A phenylalanine in a loop is the only aromatic residue in our site on bacterial osmotically inducible protein C. The rest is strands, loops and a little helix, mixing aliphatic and charged side chains.

The target: MQPIRVTLQEGMHFLGELDGFGIHIDADESVGGKNKGPRPKGLSLISLAGCTAMDVISILRKMKVEPEEFYVDVAAVELTDQHPKVFKKILLKYYLKGTDVPRKKVEKAVELSQTRYCGVTAMLEHSAEIDYEIVIEEV

Our starting nanobody: QVQLQESGGGLVEAGGSLRLSCLGSGLNFRYATLGWFRQAPGKEREFVASITGLIDTTNYADSVKGRFTISRDNAKNTVYLQMSSLKPEDTAVYYCAGITSSFDYVWGQGTQVTVSS

Backbone model:
């Protein structure tokens, strides 16, 4: 297994190397960065949304459900107000659009991801409350 | 540079209503989570309400549910706290807060709310 490397480029800009992929990290311009990539904490939210999105679409396909559109929004609802500043509450919003998308199957897929399969949810739940909403829109 | 400025605090009788406003600059209001905290004398600052960016989901402390409403106007870069059925225990300095893109809080200066019994 190759280690992950995060290498300083310039200023606050770093390049992360993961499995042959490059991931840029930088600070926001308002605090002296050049915004060449997201903040590190934001990557934990991408990891959460990505992990559960992959679970949900995989489970839905096994249930013969194929939405026309699917995305997951993730937001920090609350941080601790003492250092270190960590996520205290996180909200996920699963969005699906399609013809006659079965709500009960979607709810089951999300429940299975959130309670059984998503390792990122399991890790983050040690420090954050994670809630979700499901939105289904007809074509 | 992010700045938050509260207004609308004051003295009100128990059972009354008050609306707090918070004007922000340097923060992307569409995407930021915005909220209100309060601190009574001798107590720790406590969460009151928040509204998430993009998703617009609201969250409230149990002590204020059903009495307080958070909202925002992105065109005016303003977040509001509508307070109703005020109680003496709501007396505190109220702080506007935002979660920046760096996942840190930025704070306003605070506005005093005093509820007379």

Every structure and change in binding here is computed, and none is measured. Numbering runs sequentially along each chain, and each variant is compared with the template, the best design so far.

Initially, the binder's CDR3 sets Phe103 against that phenylalanine, target Phe87, while CDR1 and CDR2 lie on the strands around target Val77 and Leu91.

We begin in CDR3 with Ser102Leu and Tyr105Trp, which together are predicted to impair binding. Ser102 only grazes target Asp28 and Arg39, while Tyr105 hydrogen-bonds to the backbone of target Leu79. The bulkier pair yields no reliable pose, so we cannot blame either mutation individually.

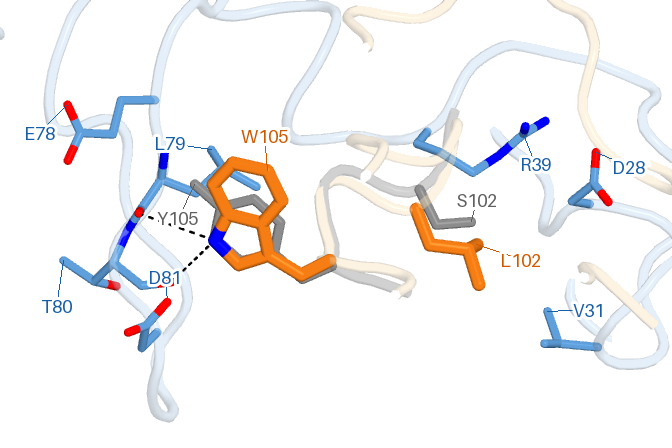
Ser102Leu and Tyr105Trp, old side chains in gray and new in orange, with target residues including Arg39, Leu79 and Asp81 in blue. Dashes in these pictures mark polar contacts in a single prediction; the text goes by what most predictions agree on, which may be fewer bonds.

Asn59Tyr, in CDR2, is expected to help. Asparagine rests against target Val77; tyrosine keeps that contact and reaches target Leu91 too. The ring plausibly covers more of this hydrophobic strand surface, and it enters the template.

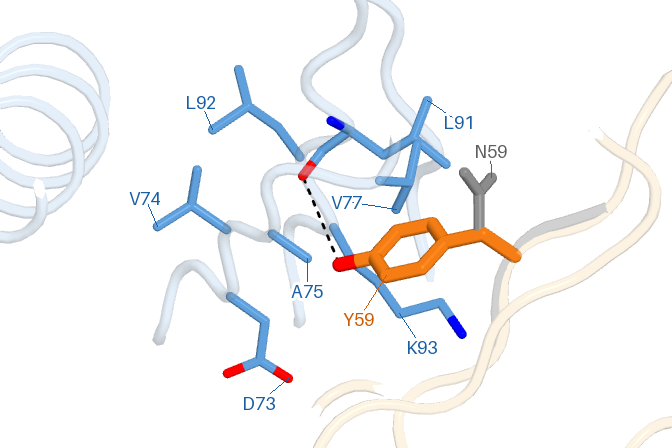
Asn59Tyr near target Val77 and Leu91, with the old binder laid onto the new pose.

With Thr33Val in CDR1 and Phe103Met in CDR3, the design ranks worse. Thr33 here just brushes target Ala76, whereas Phe103 nestles among target Arg39, Lys41, Gly42, Leu45 and Phe87. Losing the ring may be the cost, but the variant has no dependable pose to check.

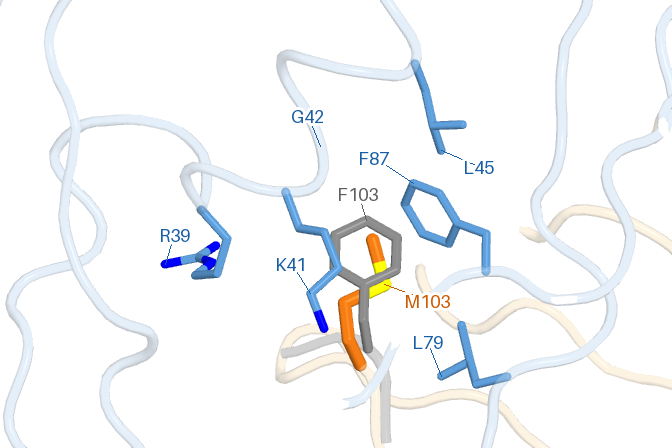
Phe103Met with target Lys41, Leu45 and Phe87.

Ile99Phe, also in CDR3, is predicted to destabilize the complex. Isoleucine fits against target Ala76 and Leu79. Perhaps a rigid ring suits that space less well, although its placement is uncertain.

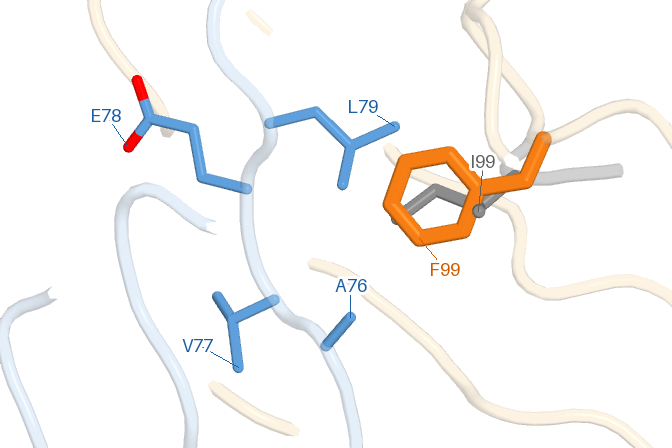
Ile99Phe beside target Ala76 through Leu79.

Now take Thr52Lys in CDR2, which ranks far worse. Threonine sits against target Ala75, and with lysine no convincing pose emerges. A long, charged side chain is probably hard to accommodate beside that small nonpolar residue.

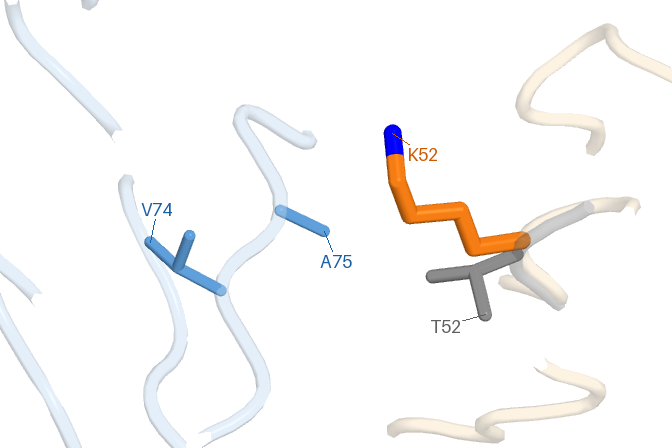
Thr52Lys with target Val74 and Ala75.

Ser101Lys and Ser102Asp, neighbors in CDR3, are predicted to improve binding. Position 101 gives up a hydrogen bond to target Asp28 and brings a positive charge near target Arg39, but Asp102 forms a salt bridge with that arginine. Binder Ile55 and Thr57 also pick up contacts with target Leu91 and Glu133. The bridge may outweigh the repulsion, though neither mutation is tested alone. We keep both.

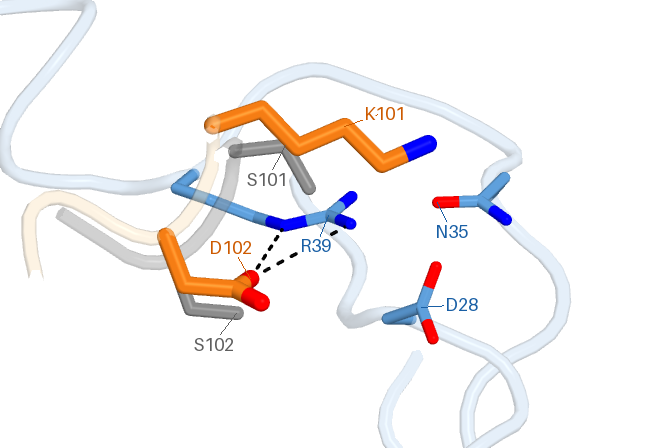
Ser101Lys and Ser102Asp with target Asp28, Asn35 and Arg39.

Combining Ile99Arg with Phe103Asp is expected to hurt badly. The old side chains meet largely nonpolar surface, including target Leu79, Leu45 and Phe87. Burying charges there would presumably be costly, and the variant cannot be placed with confidence.

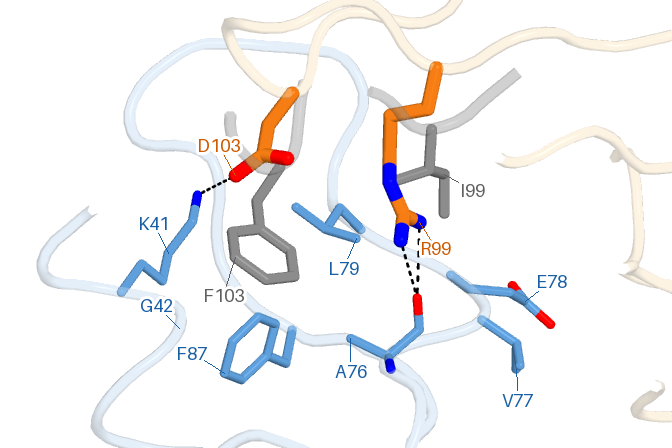
Ile99Arg and Phe103Asp with target Lys41, Ala76, Leu79 and Phe87.

Thr33Val returns alongside Phe103Tyr, and the pair is predicted to stabilize the complex. Valine loses threonine's hydrogen bond to the backbone of target Ala76 but stays against target Val77. Tyrosine preserves most of the ring's packing and the backbone hydrogen bond to target Lys41, while binder Ser50 and Ile99 gain contacts with target Val77. Both mutations join the template. Since Val33 also accompanied methionine, the contrast suggests that position 103 prefers a ring.

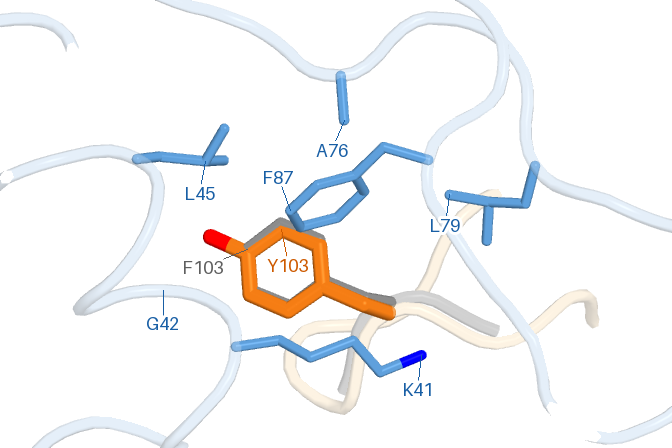
Phe103Tyr among target Lys41, Gly42, Leu45 and Phe87.

In CDR2, Ser50Asn with Asp56Gly ranks far worse. Serine's hydrogen bond to the backbone of target Val77 gives way to a glancing contact, and glycine drops a faint touch on target Lys93. Packing on target Glu78, Asp81 and Leu91 is lost elsewhere, so the disturbance seems to spread.

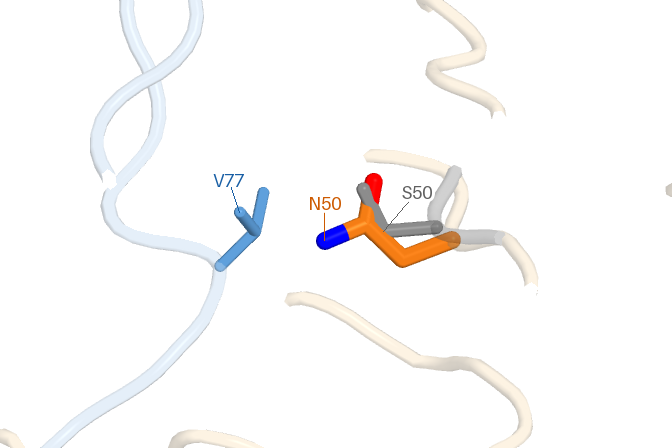
Ser50Asn beside target Val77, with the old binder laid onto the new pose.

Tyr105Gln is predicted to improve binding greatly. Glutamine, like tyrosine, lies against target Leu79 and hydrogen-bonds to its backbone, so local contacts do not explain the gain. The pose shifts, however. Framework Phe37 now meets target Glu78, framework Arg45 forms a salt bridge with it, and binder Val33 reaches target Ala75, while some contacts, including binder Ser50's hydrogen bond, disappear. The slimmer side chain may let the nanobody settle differently. This becomes our template.

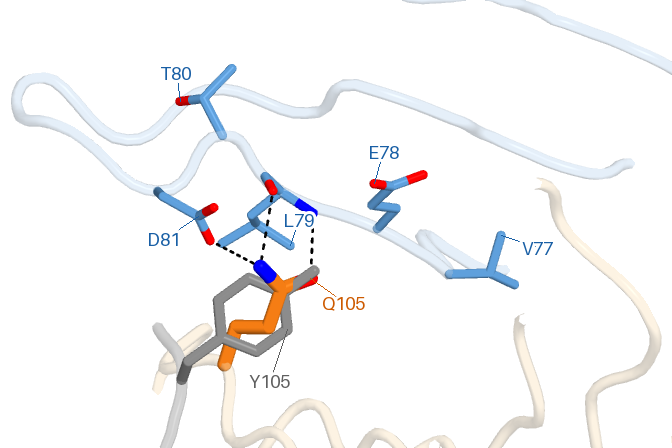
Tyr105Gln with target Glu78, Leu79 and Asp81.

What about Tyr103Leu? It is expected to hurt. Leucine still touches target Lys41 and Phe87 but no longer Arg39, Gly42 or Leu45. As with methionine, we can infer that hydrophobicity is a poor substitute for a flat ring here.

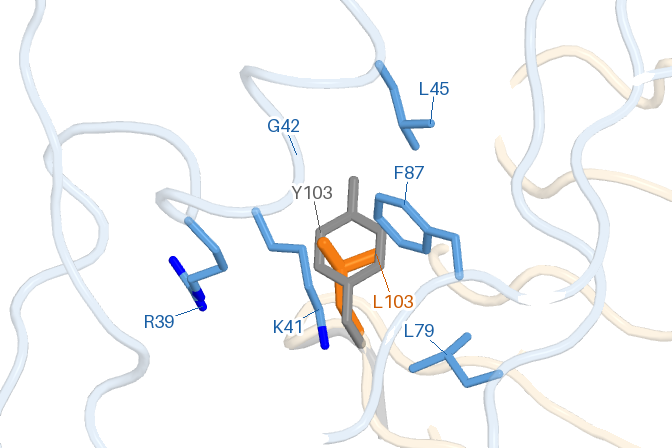
Tyr103Leu with target Arg39, Lys41, Leu45 and Phe87.

Thr52Arg and Lys101Tyr together rank worse. Where threonine skims target Ala75, arginine hydrogen-bonds to the backbone of target Val74, and tyrosine replaces repulsion from target Arg39 with packing. Both look attractive, so the contacts leave this outcome unexplained.

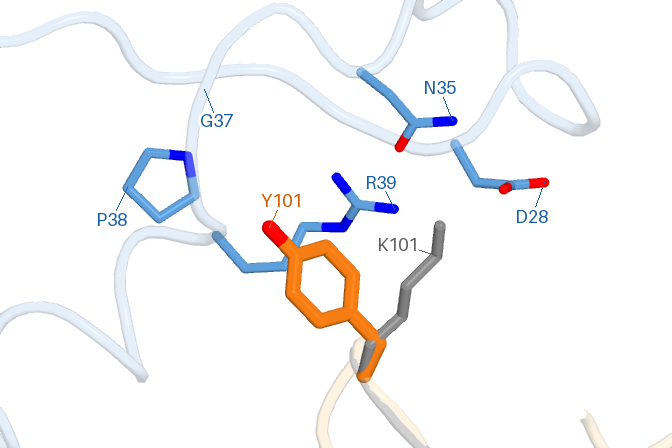
Lys101Tyr near target Asp28, Asn35 and Arg39.

Pairing Thr58Tyr in CDR2 with Asp102His is predicted to impair binding. Position 58 keeps its hydrogen bond to target Lys93, made through the binder's backbone. Histidine leans on target Asp28 and gives up the salt bridge to target Arg39. That loss may matter, even though binder Lys101 now pairs with Asp28, but binder Val33 and Tyr59 also lose contacts.

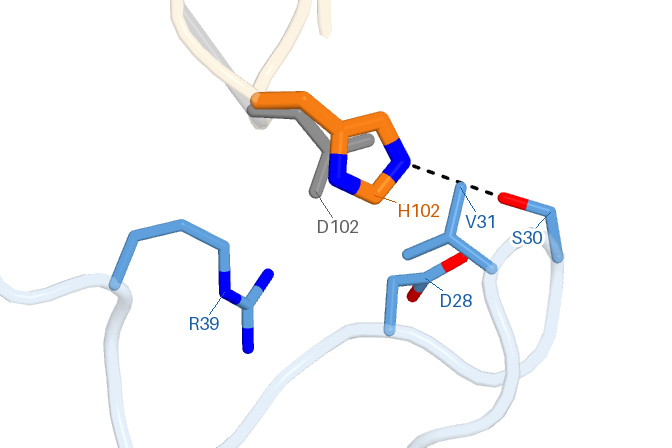
Asp102His with target Asp28, Val31 and Arg39.

For Ser50Ile with Ile99Leu, the prediction is a destabilized complex. Position 50 stays on target Val77, while leucine keeps target Leu79 but trades Val77 and Glu78 for Ala76. Binder Val33 loses its packing, and binder Arg45 its bridge to target Asp81. Side-chain branching may matter at 99, though this pair cannot establish that.

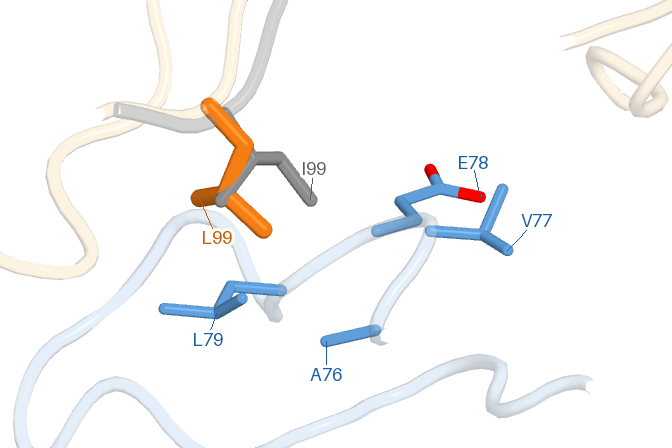
Ile99Leu along target Ala76 through Leu79.

Lys101Arg and Tyr103His leave predicted binding about unchanged, and the template stays. Position 101 still holds a positive charge near target Arg39. Histidine touches only target Lys41 and Phe87, just as leucine did, so lost contacts alone cannot explain leucine's result. Histidine's aromatic ring may suffice, or the arginine may compensate.

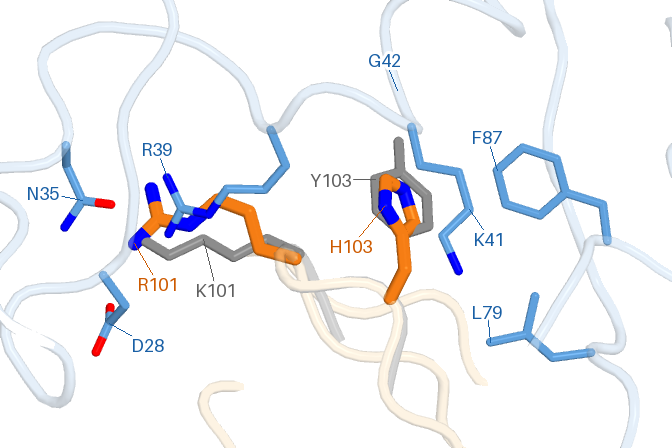
Lys101Arg and Tyr103His with target Arg39, Lys41 and Phe87.

Thr52Tyr plus Ile99Arg is predicted to destabilize the complex severely. Tyrosine merely exchanges a light touch on target Ala75 for one on Val74. Arginine leaves target Val77 and Glu78 and lies against Ala76 and Leu79, nonpolar neighbors that probably suit its charge poorly.

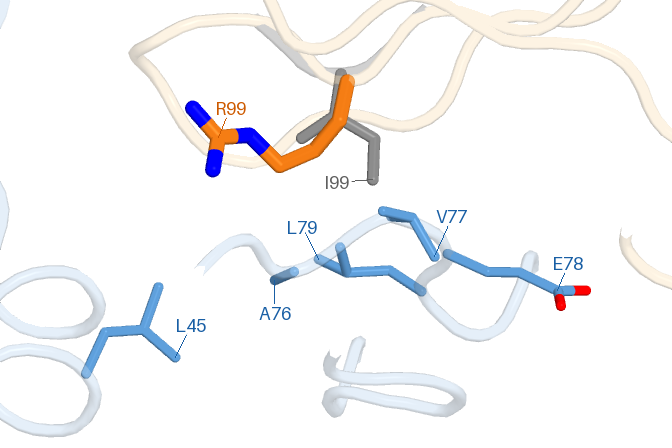
Ile99Arg with target Ala76, Val77, Glu78 and Leu79.

The variant carrying Val33Ile and Tyr59Leu ranks far worse. Isoleucine keeps target Ala75 but loses Val77. Leucine retains target Leu91 and Lys93 and adds Glu133, while releasing Ala75 and Leu92. Both replacements are hydrophobic, which suggests that shape matters on these strands.

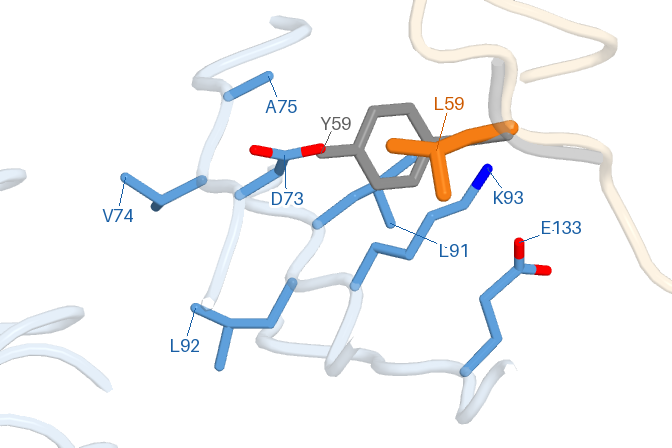
Tyr59Leu with target Ala75, Leu91, Lys93 and Glu133.

Tyr59Gln with Ile99Phe is expected to hurt substantially. Of tyrosine's broad footprint, glutamine keeps only target Leu91, and binder Thr58 loses its hydrogen bond to target Lys93. Phenylalanine adds target Ala76 to isoleucine's contacts, yet it ranked worse alone on an earlier template, so both mutations may contribute.

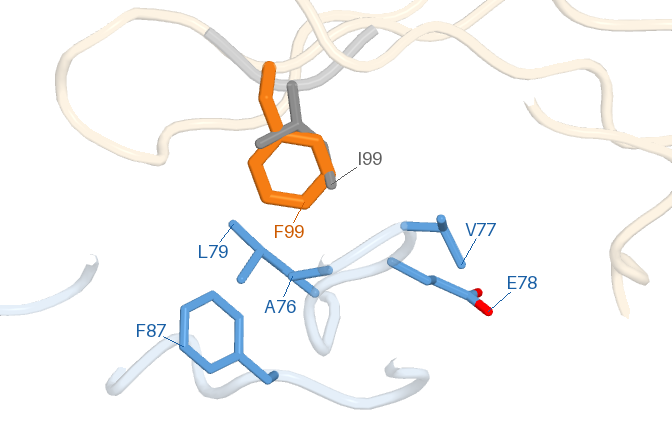
Ile99Phe with target Ala76 through Leu79 and Phe87.

Our best design is therefore the template established by Tyr105Gln, which also carries Thr33Val, Asn59Tyr, Ser101Lys, Ser102Asp and Phe103Tyr. It ranks far better than the start, and its interface is predicted with confidence.

Its sequence: QVQLQESGGGLVEAGGSLRLSCLGSGLNFRYAVLGWFRQAPGKEREFVASITGLIDTTYYADSVKGRFTISRDNAKNTVYLQMSSLKPEDTAVYYCAGITKDYDQVWGQGTQVTVSS

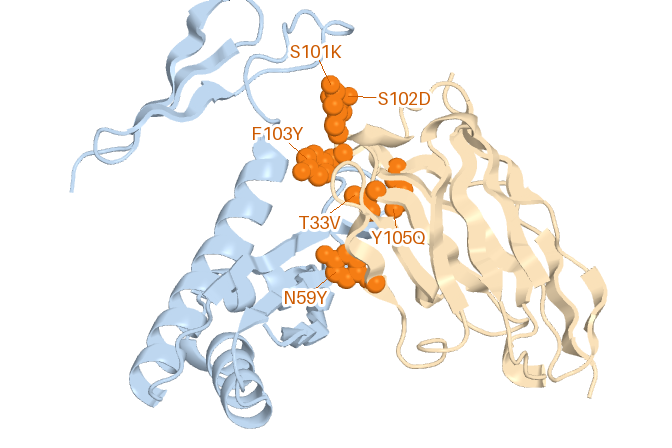
The final complex, with the target pale blue, the binder pale orange and side chains that differ from the start as orange spheres.

So what does this target want? On its strands, the predictions favor a broad aromatic at binder position 59, spanning target Ala75 and Leu91 through Lys93, and isoleucine at 99 against target Val77 through Leu79. They favor compact side chains at 33, 50 and 52. At 105 they prefer glutamine to tyrosine, holding the backbone of target Leu79 in a pose where framework Phe37 and Arg45 engage target Glu78. In CDR3 they also favor an aromatic ring at 103 against target Lys41 and Phe87 and, on the evidence of paired mutations, aspartate at 102 facing target Arg39.

The predictions argue against charges at 99 and 103, long or bulky residues at 52, and giving up the ring at 59 or 103. Across these variants, they seem to reward a matching shape more than added bulk.